The target is a Uma2 family endonuclease from Nocardia.

Target sequence: MTVVHWPDHLLTLDDWIALPEDNSRHYELAEGVLVVCPRPILRHQAAIVRLGAQLESQLPPAWATVSEAELVVDPSPPATVRVPDIMVVHSSAVERNLPRVTPDDVLLAVEIISPGTKRTDRRTKFDEYAEVGIEYYWIVDLDDPVSLSAYRLIAGEYEQVGERTGDTSMVLDGMSVALNLTGLVRGRE

Starting minibinder sequence: MTVKEKAERIARRYLDDGDKRPKVEYRDSSDGTLPHYSITYEDDDGSSDEFKIAFNNGAWFLIR

The two are predicted to dock like this:
Amino acid sequence: MTVVHWPDHLLTLDDWIALPEDNSRHYELAEGVLVVCPRPILRHQAAIVRLGAQLESQLPPAWATVSEAELVVDPSPPATVRVPDIMVVHSSAVERNLPRVTPDDVLLAVEIISPGTKRTDRRTKFDEYAEVGIEYYWIVDLDDPVSLSAYRLIAGEYEQVGERTGDTSMVLDGMSVALNLTGLVRGRE
Amino acid sequence: MTVKEKAERIARRYLDDGDKRPKVEYRDSSDGTLPHYSITYEDDDGSSDEFKIAFNNGAWFLIR
């Protein structure tokens, strides 16, 4: 890995963009520090695809669902770049073929946790996403029963607007979205 | 600021109020694995957890 020097050896956004591709690892950037994330196991990967498909099939054309895309949380040195499991973004970001999005492009961020995963990382992202104005944040826990904790930004803070299991629905920007949460781990039946 | 002090600063940014009794140990691996600082701590629920901080090729890494 080759980096452009910054005085404190903390990476800038330009440094992040200039990093060589490394498909063996999943990285994020947290205040200039490279975070090596564990590679998701098959159950987690399948849940991303299945939830993404449920969202994409129901949202109007103005919104696009993407997985594992880069979100520039803070472009200022030292930079923060996150890679949420799923995002719902303005379709224009996809049509323009953007290499990464900013918070203004994002309606919903989703993090899918797995058993034994430390929750502190998700507390940090919770605070980061609220601070930069991402309106909807979902945390999905694949432990039985599969659950979704839904947060909405209200007066600058996330408030929990639901905790759901099974066959359920959520509202995103006035749009009702039906969700099959059990199906994230068991497949369609 | 020393490398150790920088590593400790990074560790503190990652730890939160509920993380207890952090212990920082330096590990210098002789077989080509990266030298690193191992941070072990207790979660809110009393379980133990660990992450590592390494400096390599001009960049800081946090490894879970």

All structures here are predicted, and every statement about binding is inferred from them rather than measured.

## Position 57

Problem: What is the effect of lysine in place of Asn57, in a binder loop?

Solution: Computed binding goes down, and the starting design remains the baseline. Neither residue holds a steady contact with the target, so the contacts do not explain the loss.

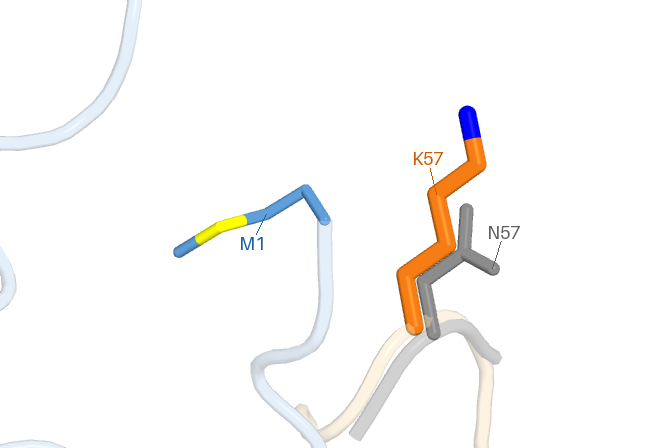
Lysine (orange) in place of Asn57 (gray), with target Met1 (blue). Throughout, dashed lines are the polar contacts of just the one model drawn; some don't hold up in repeat predictions, and the text doesn't count them.

## Position 55

Problem: How does glutamate fare in place of Phe55, on the binder's third strand?

Solution: Predicted affinity is far lower. Phenylalanine rests against target His9, whereas the variant cannot be placed reliably on the target. A charged carboxylate is probably a poor substitute for that ring packing.

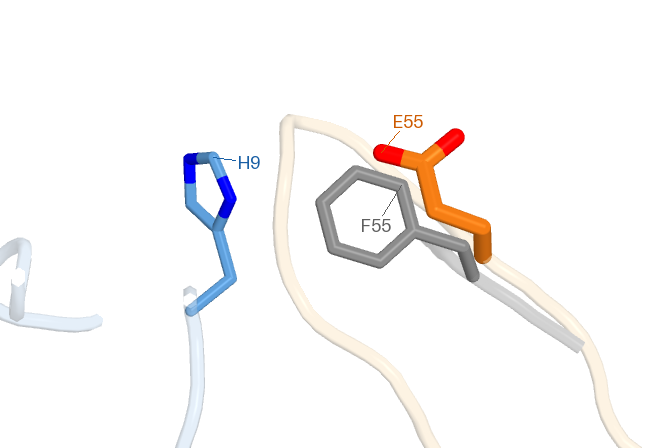
Glutamate in place of Phe55, overlaid on the baseline pose beside target His9.

## Position 19

Problem: What follows from glutamate in place of Asp19, in a binder loop?

Solution: The variant is much less likely to bind, by the model. Its pose is uncertain, although the charge is preserved and Asp19 has no lasting target contact. The cause is unclear.

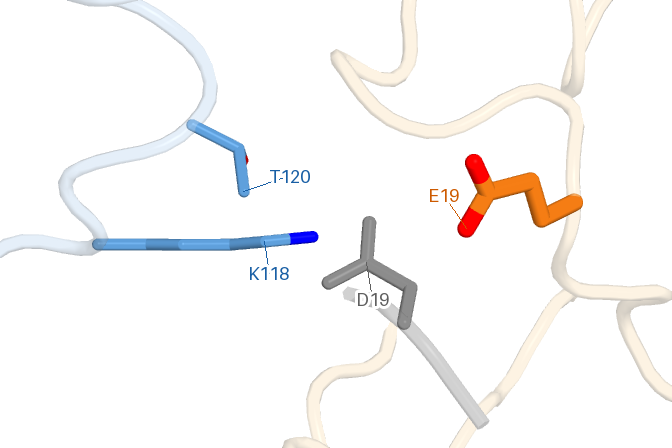
Glutamate in place of Asp19, overlaid on the baseline pose with target Lys118 and Thr120.

## Position 16

Problem: What does serine do in place of Asp16, in the loop after the binder's first helix?

Solution: Computed binding is about the same, and the baseline stays. Aspartate lies against target Arg123 and forms a salt bridge with it, while serine only grazes it. That charge pair appears dispensable.

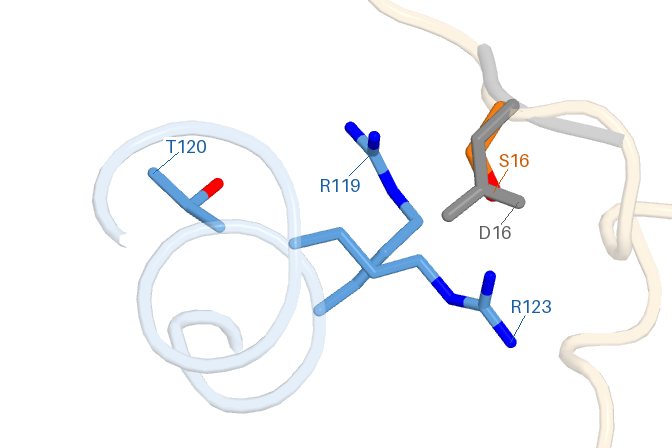
Serine in place of Asp16, with target Arg119, Thr120 and Arg123.

## Position 6

Problem: How does arginine perform in place of Lys6, on the binder's first helix?

Solution: The change is expected to reduce affinity. Lysine only brushes target Asp8 and His9, while arginine packs against Asp8 and pairs with its charge. The new salt bridge may not repay the cost of stripping water from both partners.

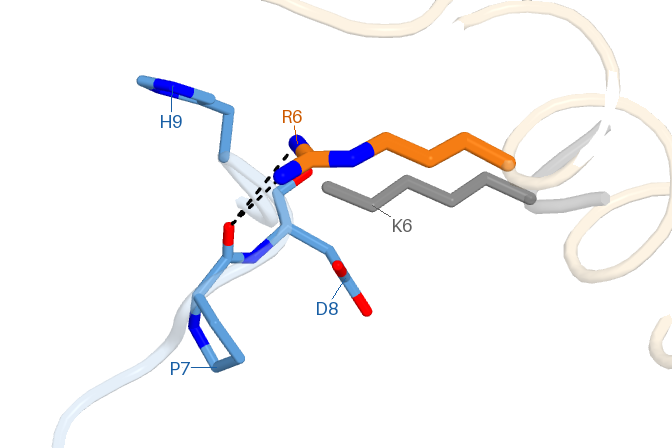
Arginine in place of Lys6, with target Pro7, Asp8 and His9.

## Position 63

Problem: What happens with methionine in place of Ile63, on the binder's fourth strand?

Solution: Predicted affinity is lower. Both side chains meet target Val36, and the variant even adds contacts from binder Tyr41, Asp43 and Arg64 to target Arg119, Arg123 and Gly116, respectively. Branched isoleucine may suit a strand better than flexible methionine.

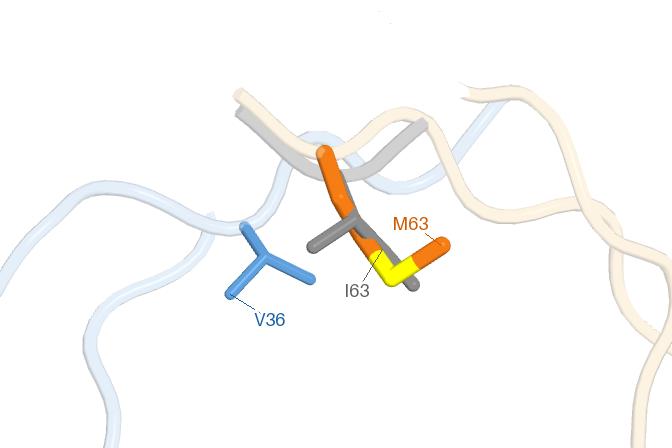
Methionine in place of Ile63, with target Val36.

## Position 64

Problem: What comes of valine in place of Arg64, the binder's C-terminal residue?

Solution: Predicted affinity is essentially unchanged, so arginine stays. It only skims target Val36 and Pro38, whereas valine makes a backbone hydrogen bond with Val36, and binder Tyr41 settles against target Arg119. These additions bring no clear net benefit.

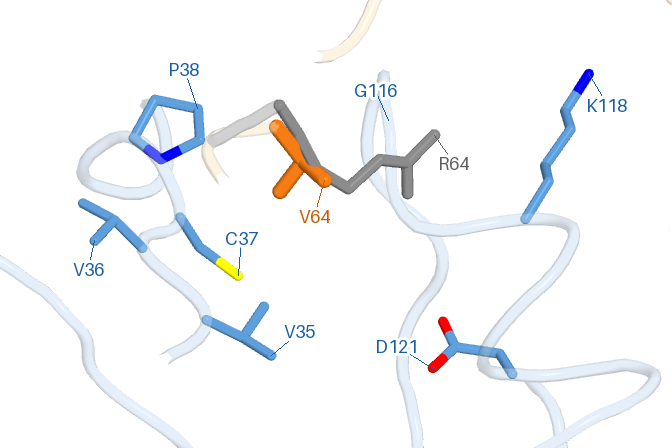
Valine in place of Arg64, with target residues including Val35, Val36, Cys37 and Pro38.

## Position 62

Problem: How does tyrosine fare in place of Leu62, on the binder's fourth strand?

Solution: Computed binding goes down sharply. Leu62 forms backbone hydrogen bonds with target Leu34 and Val36, pairing the two strands, while its side chain sits on target Val35. The variant has no dependable pose, perhaps because the bulky ring disrupts this pairing.

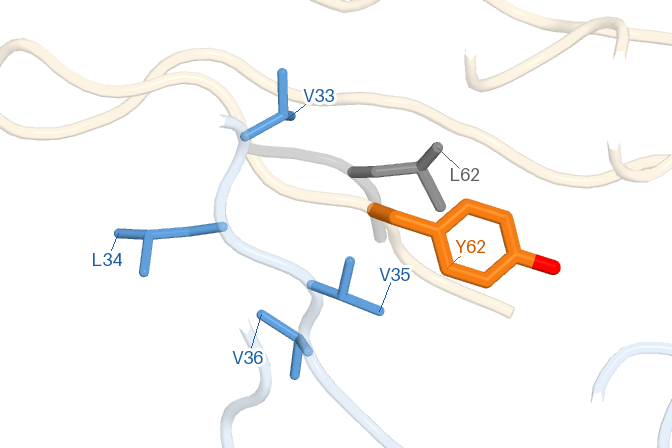
Tyrosine in place of Leu62, with target Val33, Leu34, Val35 and Val36.

## Position 14

Problem: What is the effect of lysine in place of Tyr14, on the binder's first helix?

Solution: By the model, this variant is far less likely to bind. Its placement is unresolved, yet Tyr14 has no steady target contact to lose in this baseline. The ring might support the binder's own fold.

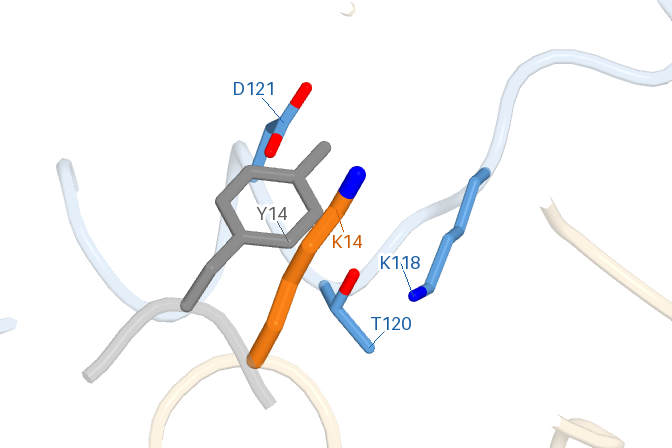
Lysine in place of Tyr14, overlaid on the baseline pose with target Lys118, Thr120 and Asp121.

## Position 6 again

Problem: What does methionine do in place of Lys6, on the same binder helix?

Solution: Computed binding goes up, and this variant becomes the baseline. Where lysine hardly reaches target Asp8 and His9, methionine nestles against target Asp8 and Leu10. Binder Tyr41 also gains packing with target Arg119. Given the loss with arginine, the site seems to prefer an uncharged, greasy side chain that can reach Leu10.

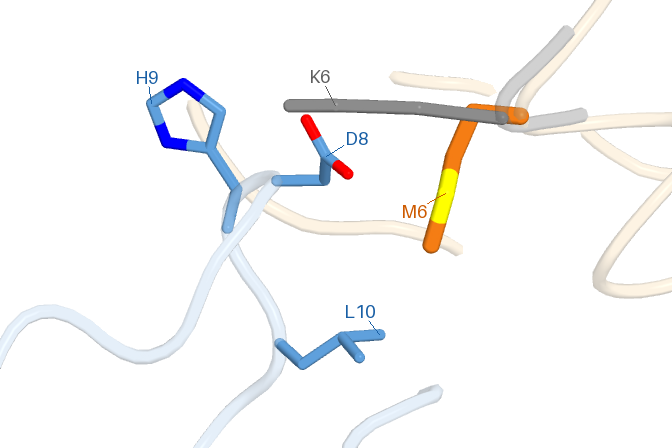
Methionine in place of Lys6, with target Asp8, His9 and Leu10.

## Position 62 again

Problem: With Met6 carried forward, how does histidine fare in place of Leu62, on the binder's fourth strand?

Solution: Predicted affinity is much lower. Leucine's backbone pairing and its contact with target Val35 give way to an uncertain pose. Histidine and tyrosine both bring flat rings with polar atoms, so shape and polarity may matter more here than bulk alone.

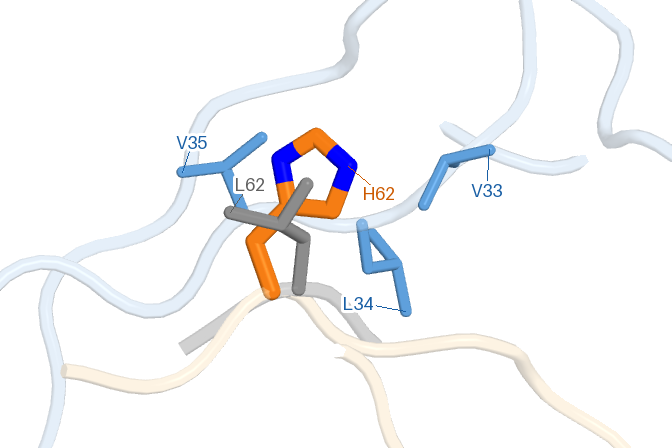
Histidine in place of Leu62, with target Val33, Leu34 and Val35.

## Position 41

Problem: What follows from phenylalanine in place of Tyr41, on the binder's second strand?

Solution: This is expected to reduce affinity greatly. The ring still lies against target Arg119, but tyrosine's hydrogen bond to it is gone, suggesting that the hydroxyl matters. Binder Phe61 also loses its packing with target Tyr27. New salt bridges from binder Asp43 and Asp49 to target Arg119 do not compensate.

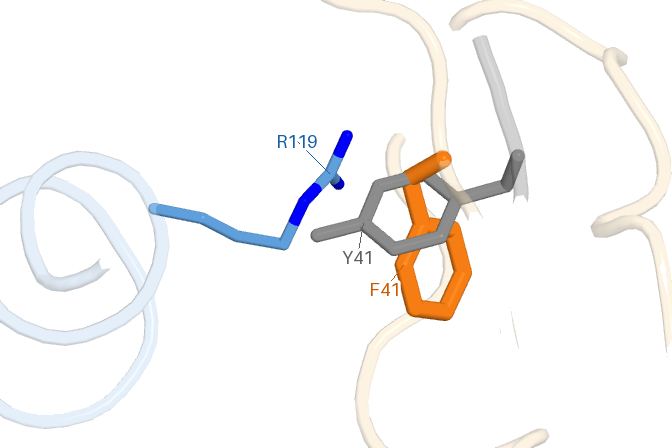
Phenylalanine in place of Tyr41, with target Arg119.

## Position 43

Problem: What happens with tyrosine in place of Asp43, also on the binder's second strand?

Solution: Predicted affinity is higher, and Tyr43 joins Met6 in the baseline. Aspartate has no stable target contact, whereas tyrosine both packs against target Arg119 and hydrogen bonds to it. This apparently outweighs losing the contacts of binder Asp16 with target Arg123 and a salt bridge from binder Asp19 to Arg119.

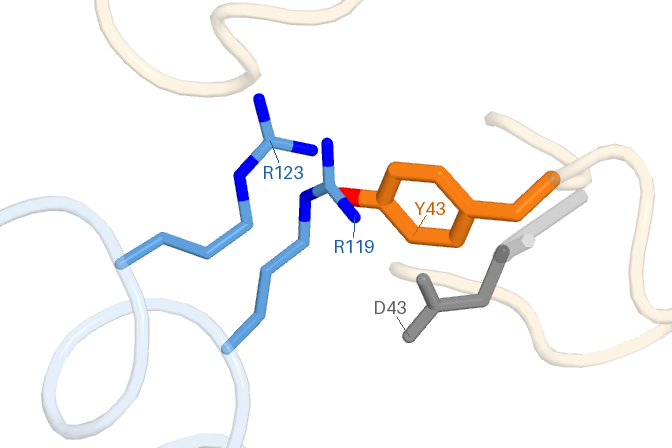
Tyrosine in place of Asp43, with target Arg119 and Arg123.

## Position 44

Problem: How does glutamate perform in place of Asp44, in a binder loop?

Solution: Computed binding holds roughly level, and the baseline stays. Neither residue engages the target consistently, and the charge is the same, which plausibly leaves the interface undisturbed.

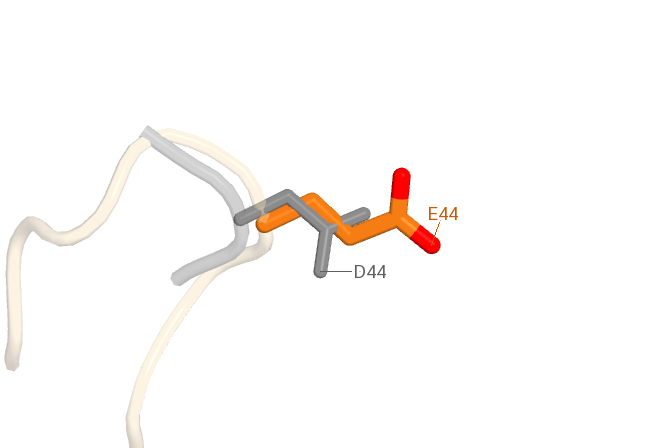
Glutamate in place of Asp44, with no target residue close enough to draw.

## Position 14 again

Problem: What comes of arginine in place of Tyr14, on the binder's first helix?

Solution: Computed binding goes down steeply. In this baseline, tyrosine hydrogen bonds to target Thr120; arginine instead forms a salt bridge with target Asp121. Binder Tyr41 and Tyr43 gain contacts with target Thr120, and binder Ser47 with target Arg119, without offsetting the loss. Together with the lysine variant, this suggests that the site needs its ring or tolerates positive charge poorly.

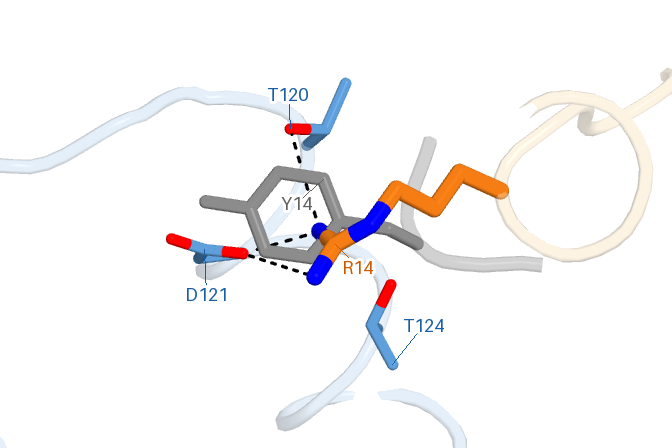
Arginine in place of Tyr14, with the old binder overlaid on the new pose near target Thr120, Asp121 and Thr124.

## Position 19 again

Problem: What does phenylalanine do in place of Asp19, in a binder loop?

Solution: The model makes this variant much less likely to bind. Neither residue keeps a target contact, but the pose moves, bringing binder Asp49 and Phe51 against target Lys118. Since glutamate also fares badly, the short aspartate may help shape the loop.

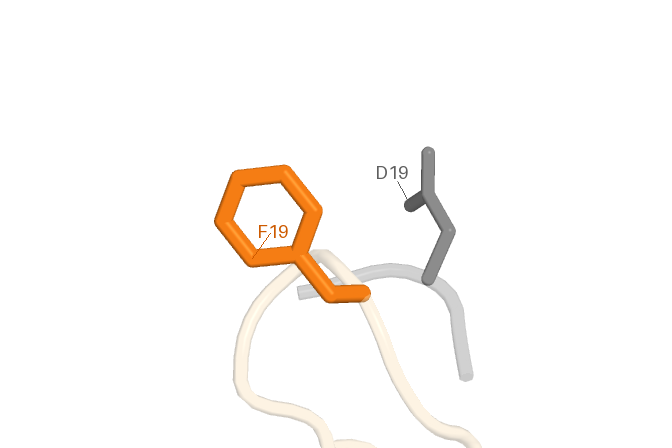
Phenylalanine in place of Asp19, with the old binder overlaid on the new pose and no target residue close enough to draw.

## Position 1

Problem: What is the effect of tryptophan in place of Met1, at the binder's N-terminus?

Solution: Predicted affinity is lower, and the baseline stays. Methionine has no persistent target contact, while tryptophan lies against target Val4 and Trp6 and makes a backbone hydrogen bond with Val4. Binder Asp16 also regains its salt bridge with target Arg123. These gains leave the decline unexplained.

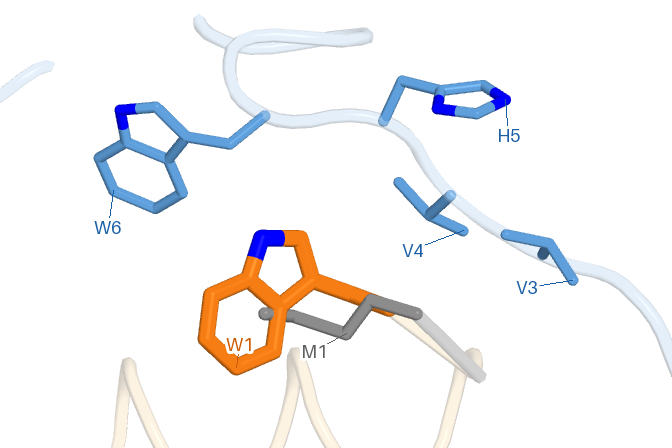
Tryptophan in place of Met1, with target Val3, Val4, His5 and Trp6.

## What this target wants

The best design carries methionine in place of Lys6 and tyrosine in place of Asp43. Its interface is modelled with confidence, and its predicted affinity is far higher than the starting design's.

Final sequence: MTVKEMAERIARRYLDDGDKRPKVEYRDSSDGTLPHYSITYEYDDGSSDEFKIAFNNGAWFLIR

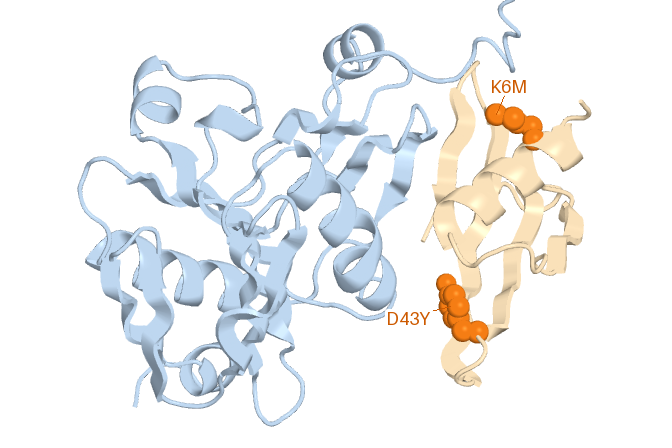
The final complex, with the target pale blue, the binder pale orange and the changed side chains, Met6 and Tyr43, as orange spheres.

The predictions favor a binder strand that pairs with target Leu34 and Val36, here through the backbones of binder Trp60, Leu62 and the adjoining Arg64. Hydrophobic side chains at binder positions 60 to 63 cover target Tyr27 and Val33 through Val36, with leucine preferred to polar rings at 62 and isoleucine to methionine at 63. Nearby, they favor an aromatic ring at binder position 55 against target His9 and methionine at 6 against target Leu10. Binder Ile10 meets target Val33 and binder Arg13 pairs with target Glu31, though no variant tests either.

Around target Arg119 and Thr120, the predictions favor tyrosines, which offer both a ring and a hydroxyl: binder Tyr43 for Arg119 and Tyr14 for Thr120. Binder Asp17 and the backbone of Leu15 also hold Arg119. Binder Tyr41 and Asp19 appear worth keeping, although neither has a steady target contact in the final complex.

The predictions argue against glutamate at binder position 55, positive charge at 6 or 14, and adding salt bridges or other contacts for their own sake, since several variants gain them while computed binding goes down.